# Mutations in a nanobody directed at a Shewanella CesT family chaperone

The target was a CesT family type III secretion system chaperone from Shewanella sp.

Target sequence: MSDSFSGTRSGSFTGTRPLHQQTVSAWISSIGQDRGLPLNLGEDGHCSLQCGDELQCIIEVPADDETQAVFLYIPLLSLPENDAAQLALTKAALELNMFGLETGGSQISLDNRTQHLVLSFAAQVEMLDEELFRQILGDFLDMGVSLHAKFLELSEQSLPSQHIKPATNSIIV

Starting nanobody, numbered sequentially rather than by an antibody scheme: EVQLVESGGGLVQAGGSLRLSCVASGIDLDGRLMAWYRQPPGNERDWVATIYNKSLKYADSVKGRFTVSRDNAKNTLYLQMNSLEPEDTATYYCWDRFGDIWGQGTLVTVSS

This is the structural model for those sequences.
Amino acid sequence: MSDSFSGTRSGSFTGTRPLHQQTVSAWISSIGQDRGLPLNLGEDGHCSLQCGDELQCIIEVPADDETQAVFLYIPLLSLPENDAAQLALTKAALELNMFGLETGGSQISLDNRTQHLVLSFAAQVEMLDEELFRQILGDFLDMGVSLHAKFLELSEQSLPSQHIKPATNSIIV
Amino acid sequence: EVQLVESGGGLVQAGGSLRLSCVASGIDLDGRLMAWYRQPPGNERDWVATIYNKSLKYADSVKGRFTVSRDNAKNTLYLQMNSLEPEDTATYYCWDRFGDIWGQGTLVTVSS
């Protein structure tokens, strides 16, 4: 009984990562190829994407095998210093969390360390494939842009006695 | 307020079929990321299937036997289970939002 071969050669996977990180990294790379961008999951388990003109989406895939989740984050807006504007924005965020968001799993949180409202999403990697991930990511990015614009407008409306300068088209009439 | 209510479970012979329903109240299911999970007796909850918009994914153990569908007019998610095996015996749950909303579950028992 002691002569059995342990003949399976471990194929050397080039990554040092758990499988769920490898899976999401492959999805991110595929998206990058379609867009002509060198996207990849960094050694820290993060990838940053440009979102609209002013936003950044962070994809996070922790190495912890027990969670095996993918997280998406968009810092939406720095909270203004004015208390009334802060109250209006935080109340709106709480109301949207209940029934206003169109995709399941997304939520608006306050990151108190950075004083930002943050849009977030999380799911177990096993319940996703590349097609689902692409759709979820695309919808998440669109929601981030929409919420950013909404919160900027609400913030300006909540400031006391302030005139908002209109955007002007300086092209010849 | 927000509730998911599963129904349609019961006792069925191996090879049989059942259709589970998950009726939502307090939220609109249209386009939402939803999933079916199951918990076999004495075991952890296992993922069964995902639906998001028109996209579907199934666990390997149920591919070709189970079908998920959504009726937005009735605000209901369905799980059609065909060719049932004793290994499919479990309490079945529908889920909305990551970790937030689970139904009470519906028991499916598949006898050999």

All structures and binding changes were predicted computationally, and none was confirmed by measurement.

Round 1. Leucine was put in place of binder Gly99, a CDR3 residue with no stable target contact. This weakened predicted binding. The leucine found no partner either, while binder Asn53 gained a hydrogen bond to target Asp139 and binder Phe98 settled against target Gly105. These contacts did not explain the loss.

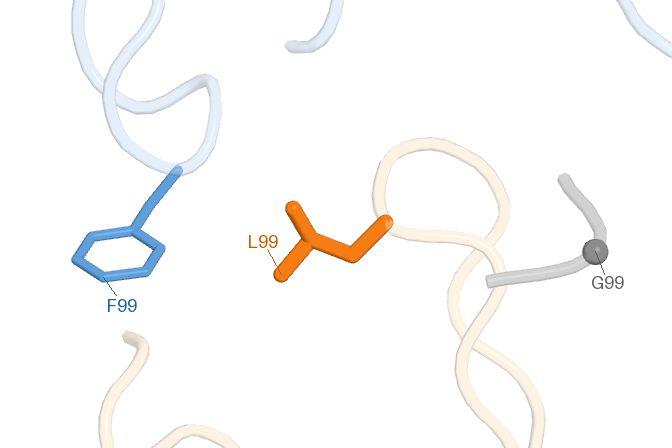
Leucine in place of Gly99 near target Phe99, with the old binder overlaid on the new pose (old side chain gray, new orange, target blue). These views use one predicted model apiece and draw its polar contacts as dashes; the description keeps to bonds found in a majority of the models.

Round 2. The binder received phenylalanine in place of Tyr52 (CDR2) and tryptophan in place of Phe98 (CDR3). Tyr52 had lain against target Leu132, Gln135 and Ile136 and hydrogen-bonded to Asp139; Phe98 had grazed target Gly105. With these mutations, predicted binding fell sharply. No reliable pose emerged; the lost hydroxyl or the bulkier indole may have been responsible.

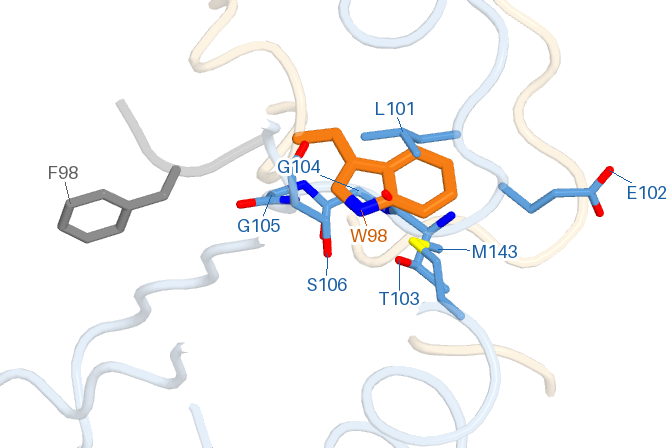
Tryptophan in place of Phe98, overlaid on the earlier pose beside target residues Leu101 to Ser106.

Round 3. CDR2 received arginine in place of Asn53, which had brushed target Gln135 and Asp139, and threonine in place of Lys54, which had no lasting contact. Modeling suggested that the binder gained affinity, and both mutations were kept. Arg53 formed a salt bridge with target Asp139, Thr54 remained free, and binder Phe98 met target Gly105. The charge pair was a plausible cause, although it was not tested alone.

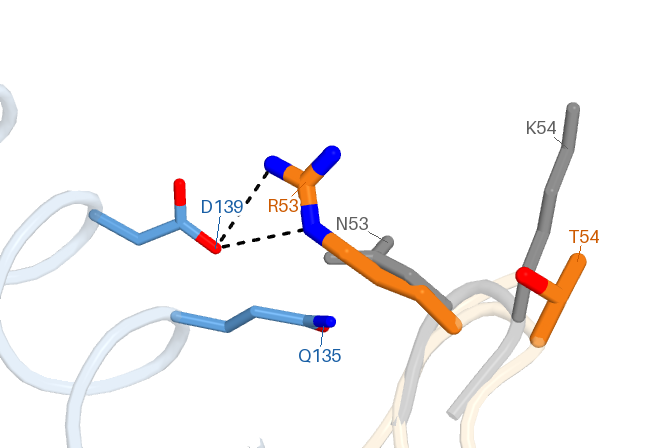
Arginine and threonine in place of Asn53 and Lys54, with target Gln135 and Asp139.

Round 4. Leucine was put in place of binder Tyr52, with arginine in place of Lys57. Tyr52 had engaged the target helix bearing Asp139, while Lys57 had hydrogen-bonded to the target backbone at Glu126 and Leu128 and rested on Asp129. Relative to the best design so far, predicted binding deteriorated greatly. The complex could not be modeled reliably, perhaps because leucine lacks tyrosine's ring and hydroxyl.

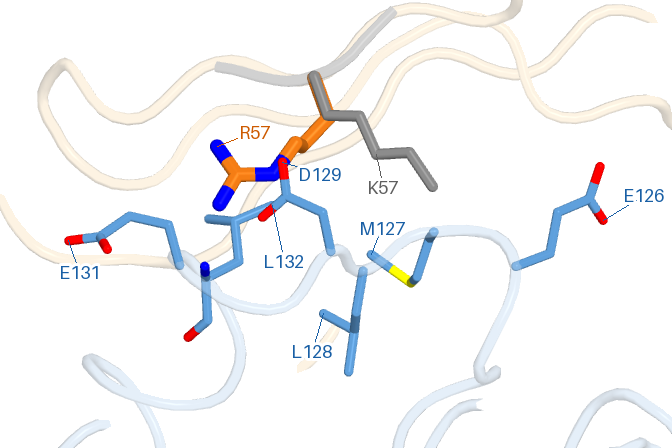
Arginine in place of Lys57, overlaid on the earlier pose beside target residues Glu126 to Asp129.

Round 5. The binder received isoleucine in place of Leu33 (CDR1), which had touched target Phe121 and Met127, and tyrosine in place of Phe98, which had touched target Gly105 and Ser106. This form was predicted to perform far worse than the best design so far. Ile33 exchanged target Met127 for Ile136, and Tyr98 additionally reached target Gln107. Isoleucine's branching may have fitted poorly, or the added hydroxyl may have been costly to bury.

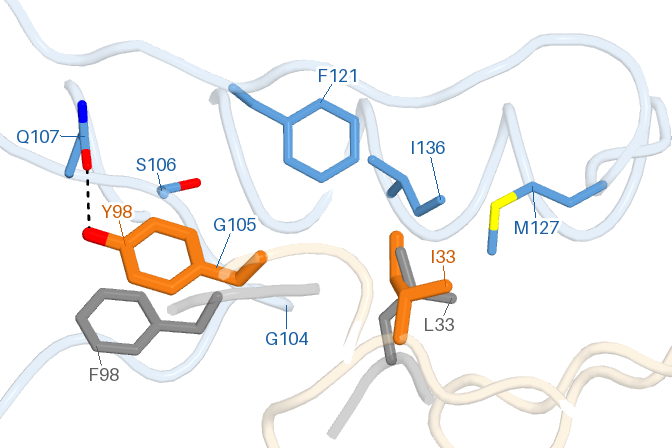
Isoleucine and tyrosine in place of Leu33 and Phe98, with target Gln107, Phe121, Met127 and Ile136.

Round 6. Glutamate was put in place of the noncontacting CDR1 residue Asp28, and serine in place of CDR2 Thr50, which had contacted target Met127 and Leu132. The pair weakened predicted binding. Ser50 preserved threonine's hydrogen bond to the Met127 backbone but lost its packing, and binder Leu33 left target Phe121. Threonine's methyl group probably helped to fill this hydrophobic patch.

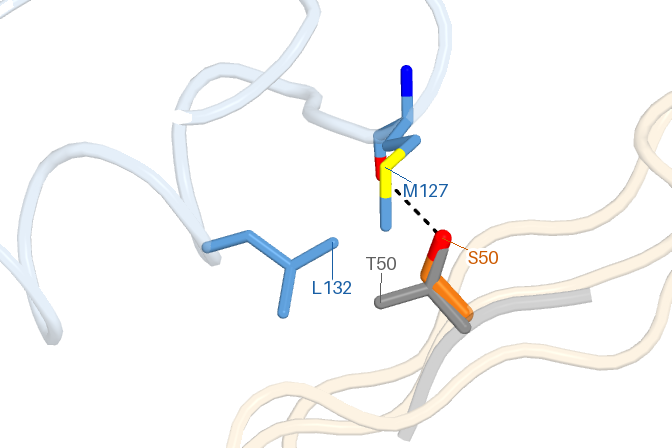
Serine in place of Thr50, with target Met127 and Leu132.

Round 7. CDR2 received serine in place of Arg53, the partner of target Asp139, and asparagine in place of Ser55, which had touched target Leu132 and hydrogen-bonded to Gln135. With these mutations, computed binding dropped steeply. The binder shifted, and neither new residue held a contact, suggesting that its anchorage on the helix had been lost.

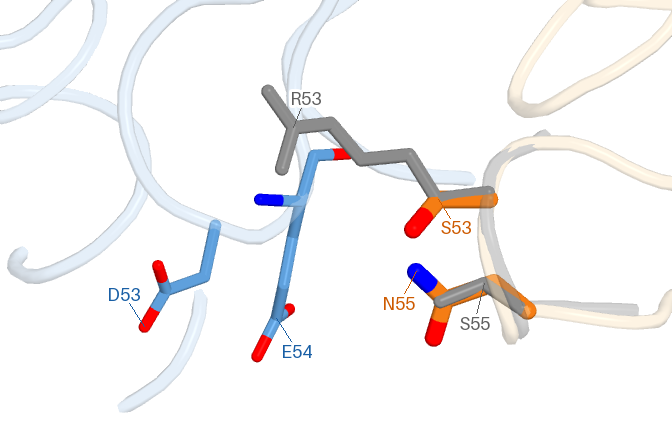
Serine and asparagine in place of Arg53 and Ser55 near target Asp53 and Glu54, with the old binder overlaid on the new pose.

Round 8. Proline was put in place of binder Leu33, which had lain on target Phe121 and Met127, and lysine in place of CDR3 Arg97, which had touched target Ala123 and hydrogen-bonded to the Ala122 backbone. Modeling suggested a large loss of affinity. The pose was uncertain; proline may have distorted CDR1, although lysine could also have contributed.

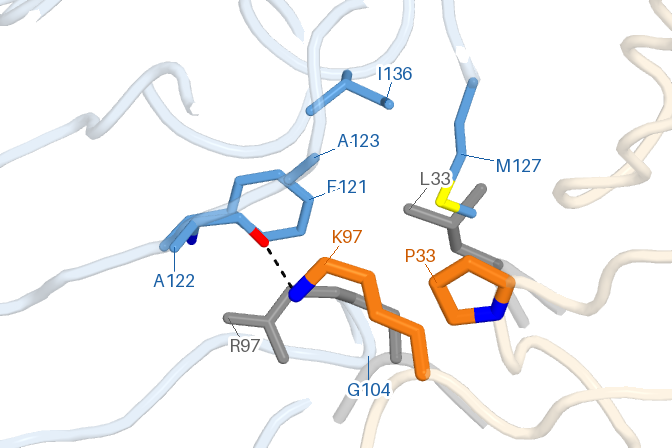
Proline and lysine in place of Leu33 and Arg97, with target Phe121, Ala122, Ala123 and Met127.

Round 9. Threonine was put in place of binder Asp28, which had no persistent target contact. Relative to the best design so far, predicted binding was essentially unchanged, and aspartate was retained. Thr28 was likewise unengaged, which probably explained the tolerance.

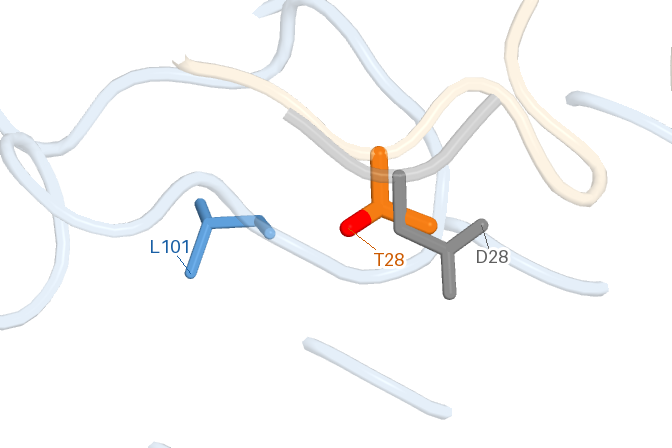
Threonine in place of Asp28, with target Leu101.

Round 10. Leucine was put in place of binder Ser55, which had contacted target Leu132 and hydrogen-bonded to Gln135. This form was predicted to outperform the best design so far and was carried forward. Leu55 lay across target Glu131, Leu132 and Gln135, and binder Arg53 also met Gln135. Broader nonpolar packing along the helix, including the carbon stems of its polar side chains, apparently outweighed the lost hydrogen bond.

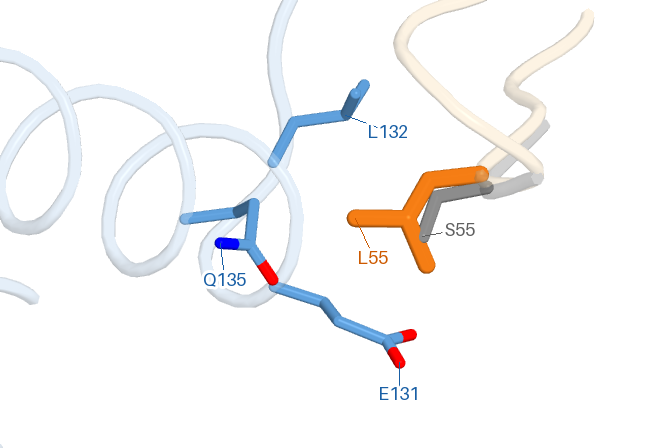
Leucine in place of Ser55, with target Glu131, Leu132 and Gln135.

Round 11. CDR2 received lysine in place of Thr50, which had nestled against target Met127 and Leu132, and glutamate in place of Leu56, which had skimmed target Asp129. The pair greatly weakened predicted binding. No dependable pose was found. A long, charged lysine may not have fitted the hydrophobic patch, and Asp129 may have repelled the glutamate.

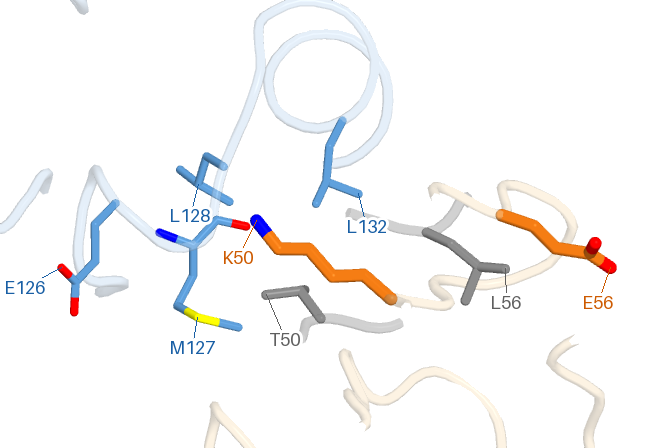
Lysine and glutamate in place of Thr50 and Leu56, with target Glu126, Met127, Leu128 and Leu132.

Round 12. Tyrosine was put in place of binder Leu56, at the edge of target Asp129, and arginine in place of Lys57, which had bonded to the target backbone at Glu126 and Leu128. With these mutations, predicted binding went down. Arg57 kept those bonds and added contact with target Leu132, while Tyr56 remained peripheral, so the contacts offered no clear reason.

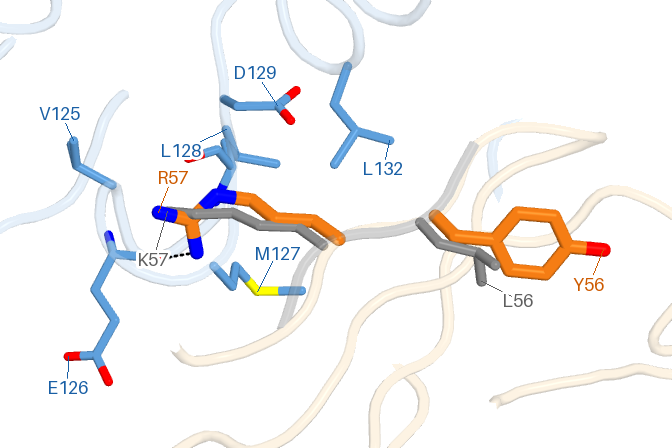
Tyrosine and arginine in place of Leu56 and Lys57, with target Glu126, Leu128, Asp129 and Leu132.

Round 13. CDR2 received asparagine in place of Leu55, which had covered target Glu131, Leu132 and Gln135, and isoleucine in place of Leu56, which had grazed target Asp129. Modeling suggested that the binder roughly retained its affinity, and neither mutation was adopted. Asn55 lost Gln135, but gains elsewhere, including binder Leu33 against target Ile136, may have compensated.

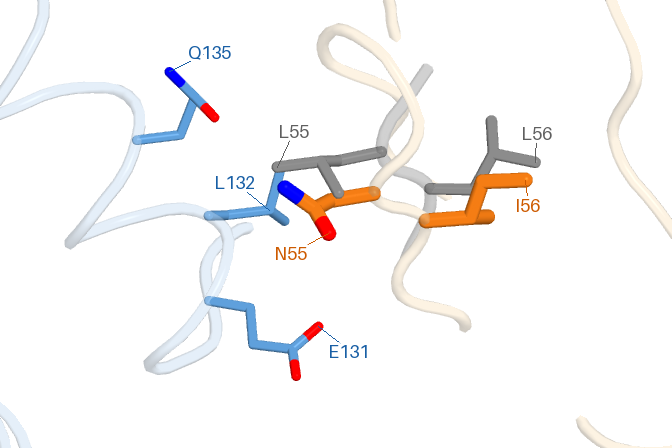
Asparagine and isoleucine in place of Leu55 and Leu56, with target Glu131, Leu132 and Gln135.

Round 14. CDR3 received asparagine in place of Arg97, which had touched target Gly105 and bonded to the Ala122 backbone, and leucine in place of the noncontacting Gly99. Relative to the best design so far, predicted binding improved, and both mutations were kept. Asn97 preserved the hydrogen bond. Binder Leu99, Val2 and Ile27 gathered around target Phe99, whose backbone bonded to binder Arg32. Because leucine alone had been unfavorable in round 1, the gain may have depended on the shorter residue at position 97 or on the mutations adopted earlier.

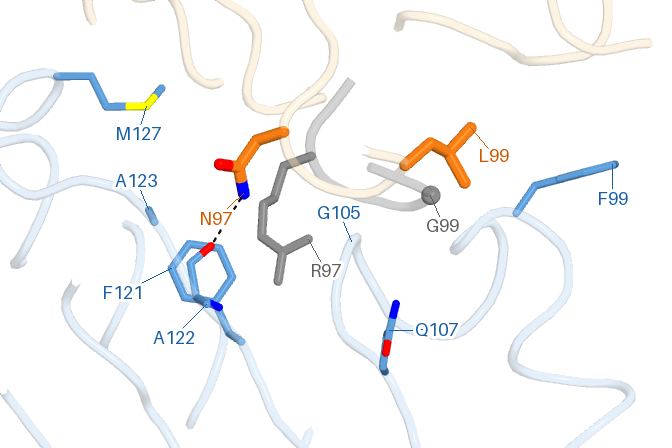
Asparagine and leucine in place of Arg97 and Gly99, with target Phe99, Gly105 and Ala122.

Round 15. Aspartate was put in place of binder Leu99, which had rested on target Phe99. This form was predicted to perform on a par with the best design so far and was not kept. Asp99 made no stable contact, and binder Ile27 also left Phe99, suggesting that this packing was dispensable.

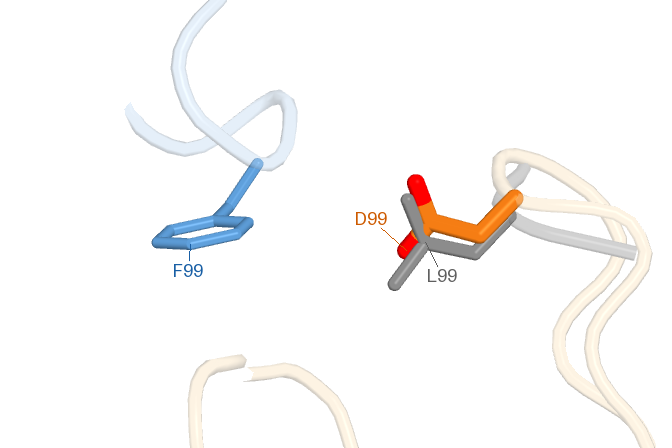
Aspartate in place of Leu99, with target Phe99.

Round 16. The binder received valine in place of Ile27, a CDR1 neighbor of target Phe99, and leucine in place of Phe98, which had spanned target Phe99, Gly100 and Gly105 to Gln107. The pair left predicted binding about the same and was set aside. Val27 only brushed target Leu101, and Leu98 retained just target Gly105 and Ser106, implying that the ring's wider reach added little.

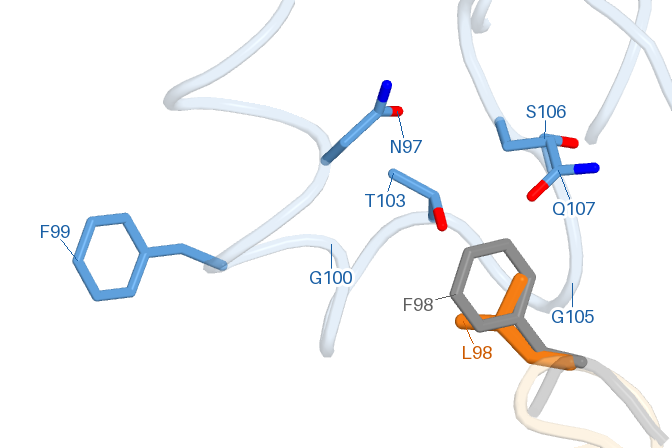
Leucine in place of Phe98, with target Phe99, Gly100, Gly105, Ser106 and Gln107.

Round 17. Histidine was put in place of CDR1 Arg32, which had bonded to the backbone of target Phe99, again with leucine in place of binder Phe98 on the adjoining target loop. With these mutations, predicted binding stayed roughly level, and neither was retained. His32 merely grazed target Gly100 and Leu101, and Leu98 again met target Gly105 and Ser106. The arginine's hydrogen bond thus appeared nonessential.

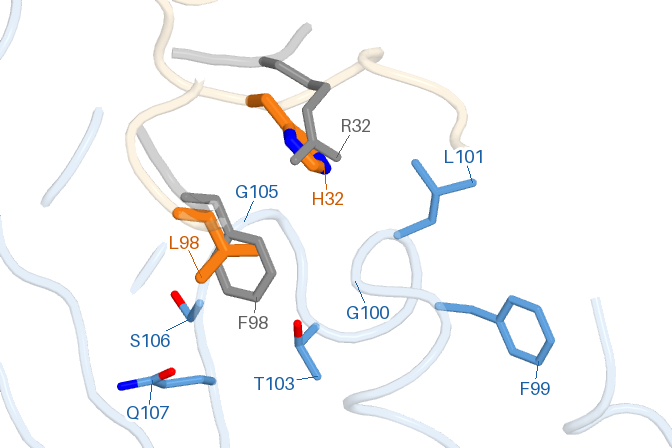
Histidine and leucine in place of Arg32 and Phe98, with target Phe99, Gly100, Leu101 and Gly105.

Round 18. The binder received arginine in place of Leu33, which had sat on target Phe121 and Met127, and methionine in place of Phe98, which had covered the target loop around Gly105. Modeling suggested that the binder lost much of its affinity. No trustworthy pose resulted. Since position 98 had tolerated leucine, a charge on the hydrophobic patch was the likelier cause.

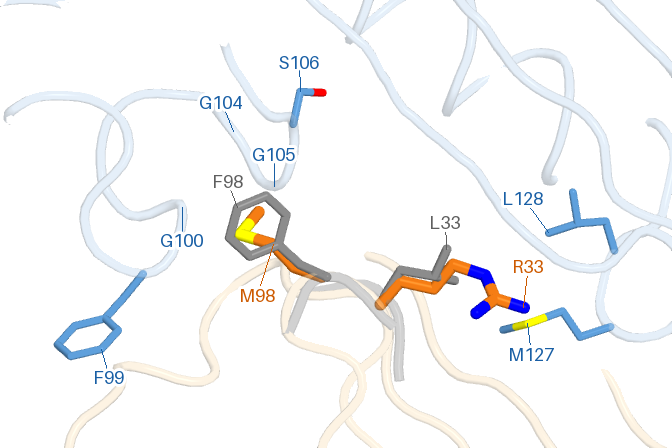
Arginine and methionine in place of Leu33 and Phe98, overlaid on the earlier pose near target Phe99, Gly105 and Met127.

The best design overall came from round 14. It carried Arg53, Thr54, Leu55, Asn97 and Leu99 and was predicted to bind far better than the starting nanobody.

Final sequence: EVQLVESGGGLVQAGGSLRLSCVASGIDLDGRLMAWYRQPPGNERDWVATIYRTLLKYADSVKGRFTVSRDNAKNTLYLQMNSLEPEDTATYYCWDNFLDIWGQGTLVTVSS

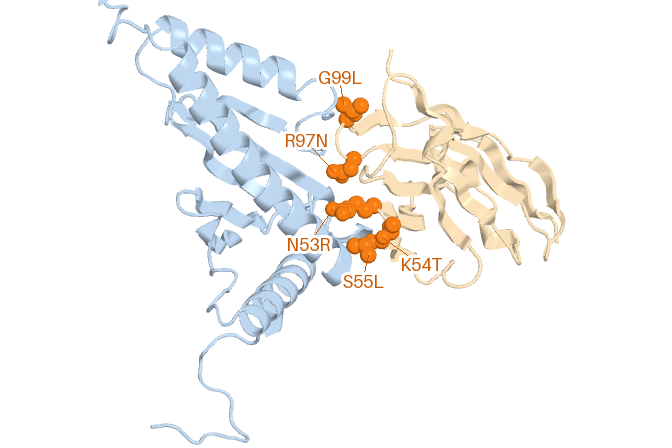
The final complex, with the target pale blue, the binder pale orange and the side chains that differ from the start as orange spheres.

The predictions favored a binder that covered target Phe121, Met127, Leu132 and Ile136 with well-fitting, uncharged side chains: Leu33, Thr50 and Tyr52, alongside Trp47 and Trp95, which were never varied. Around this patch, they favored the Tyr52 hydroxyl and a positive Arg53 facing target Asp139, leucine over serine at binder position 55, and hydrogen bonds to the target backbone from Lys57 and Asn97. Binder positions 27, 32, 98 and 99, near the target's Phe99 loop, were more permissive in the final design, with phenylalanine or leucine serving at 98.

The predictions disfavored charge at binder position 33 or 50, proline or isoleucine at 33, serine at 50, replacement of Tyr52 or Arg53, and larger aromatics at 98. Each of these cautions rested on paired mutations, so the share due to any single residue remained an inference.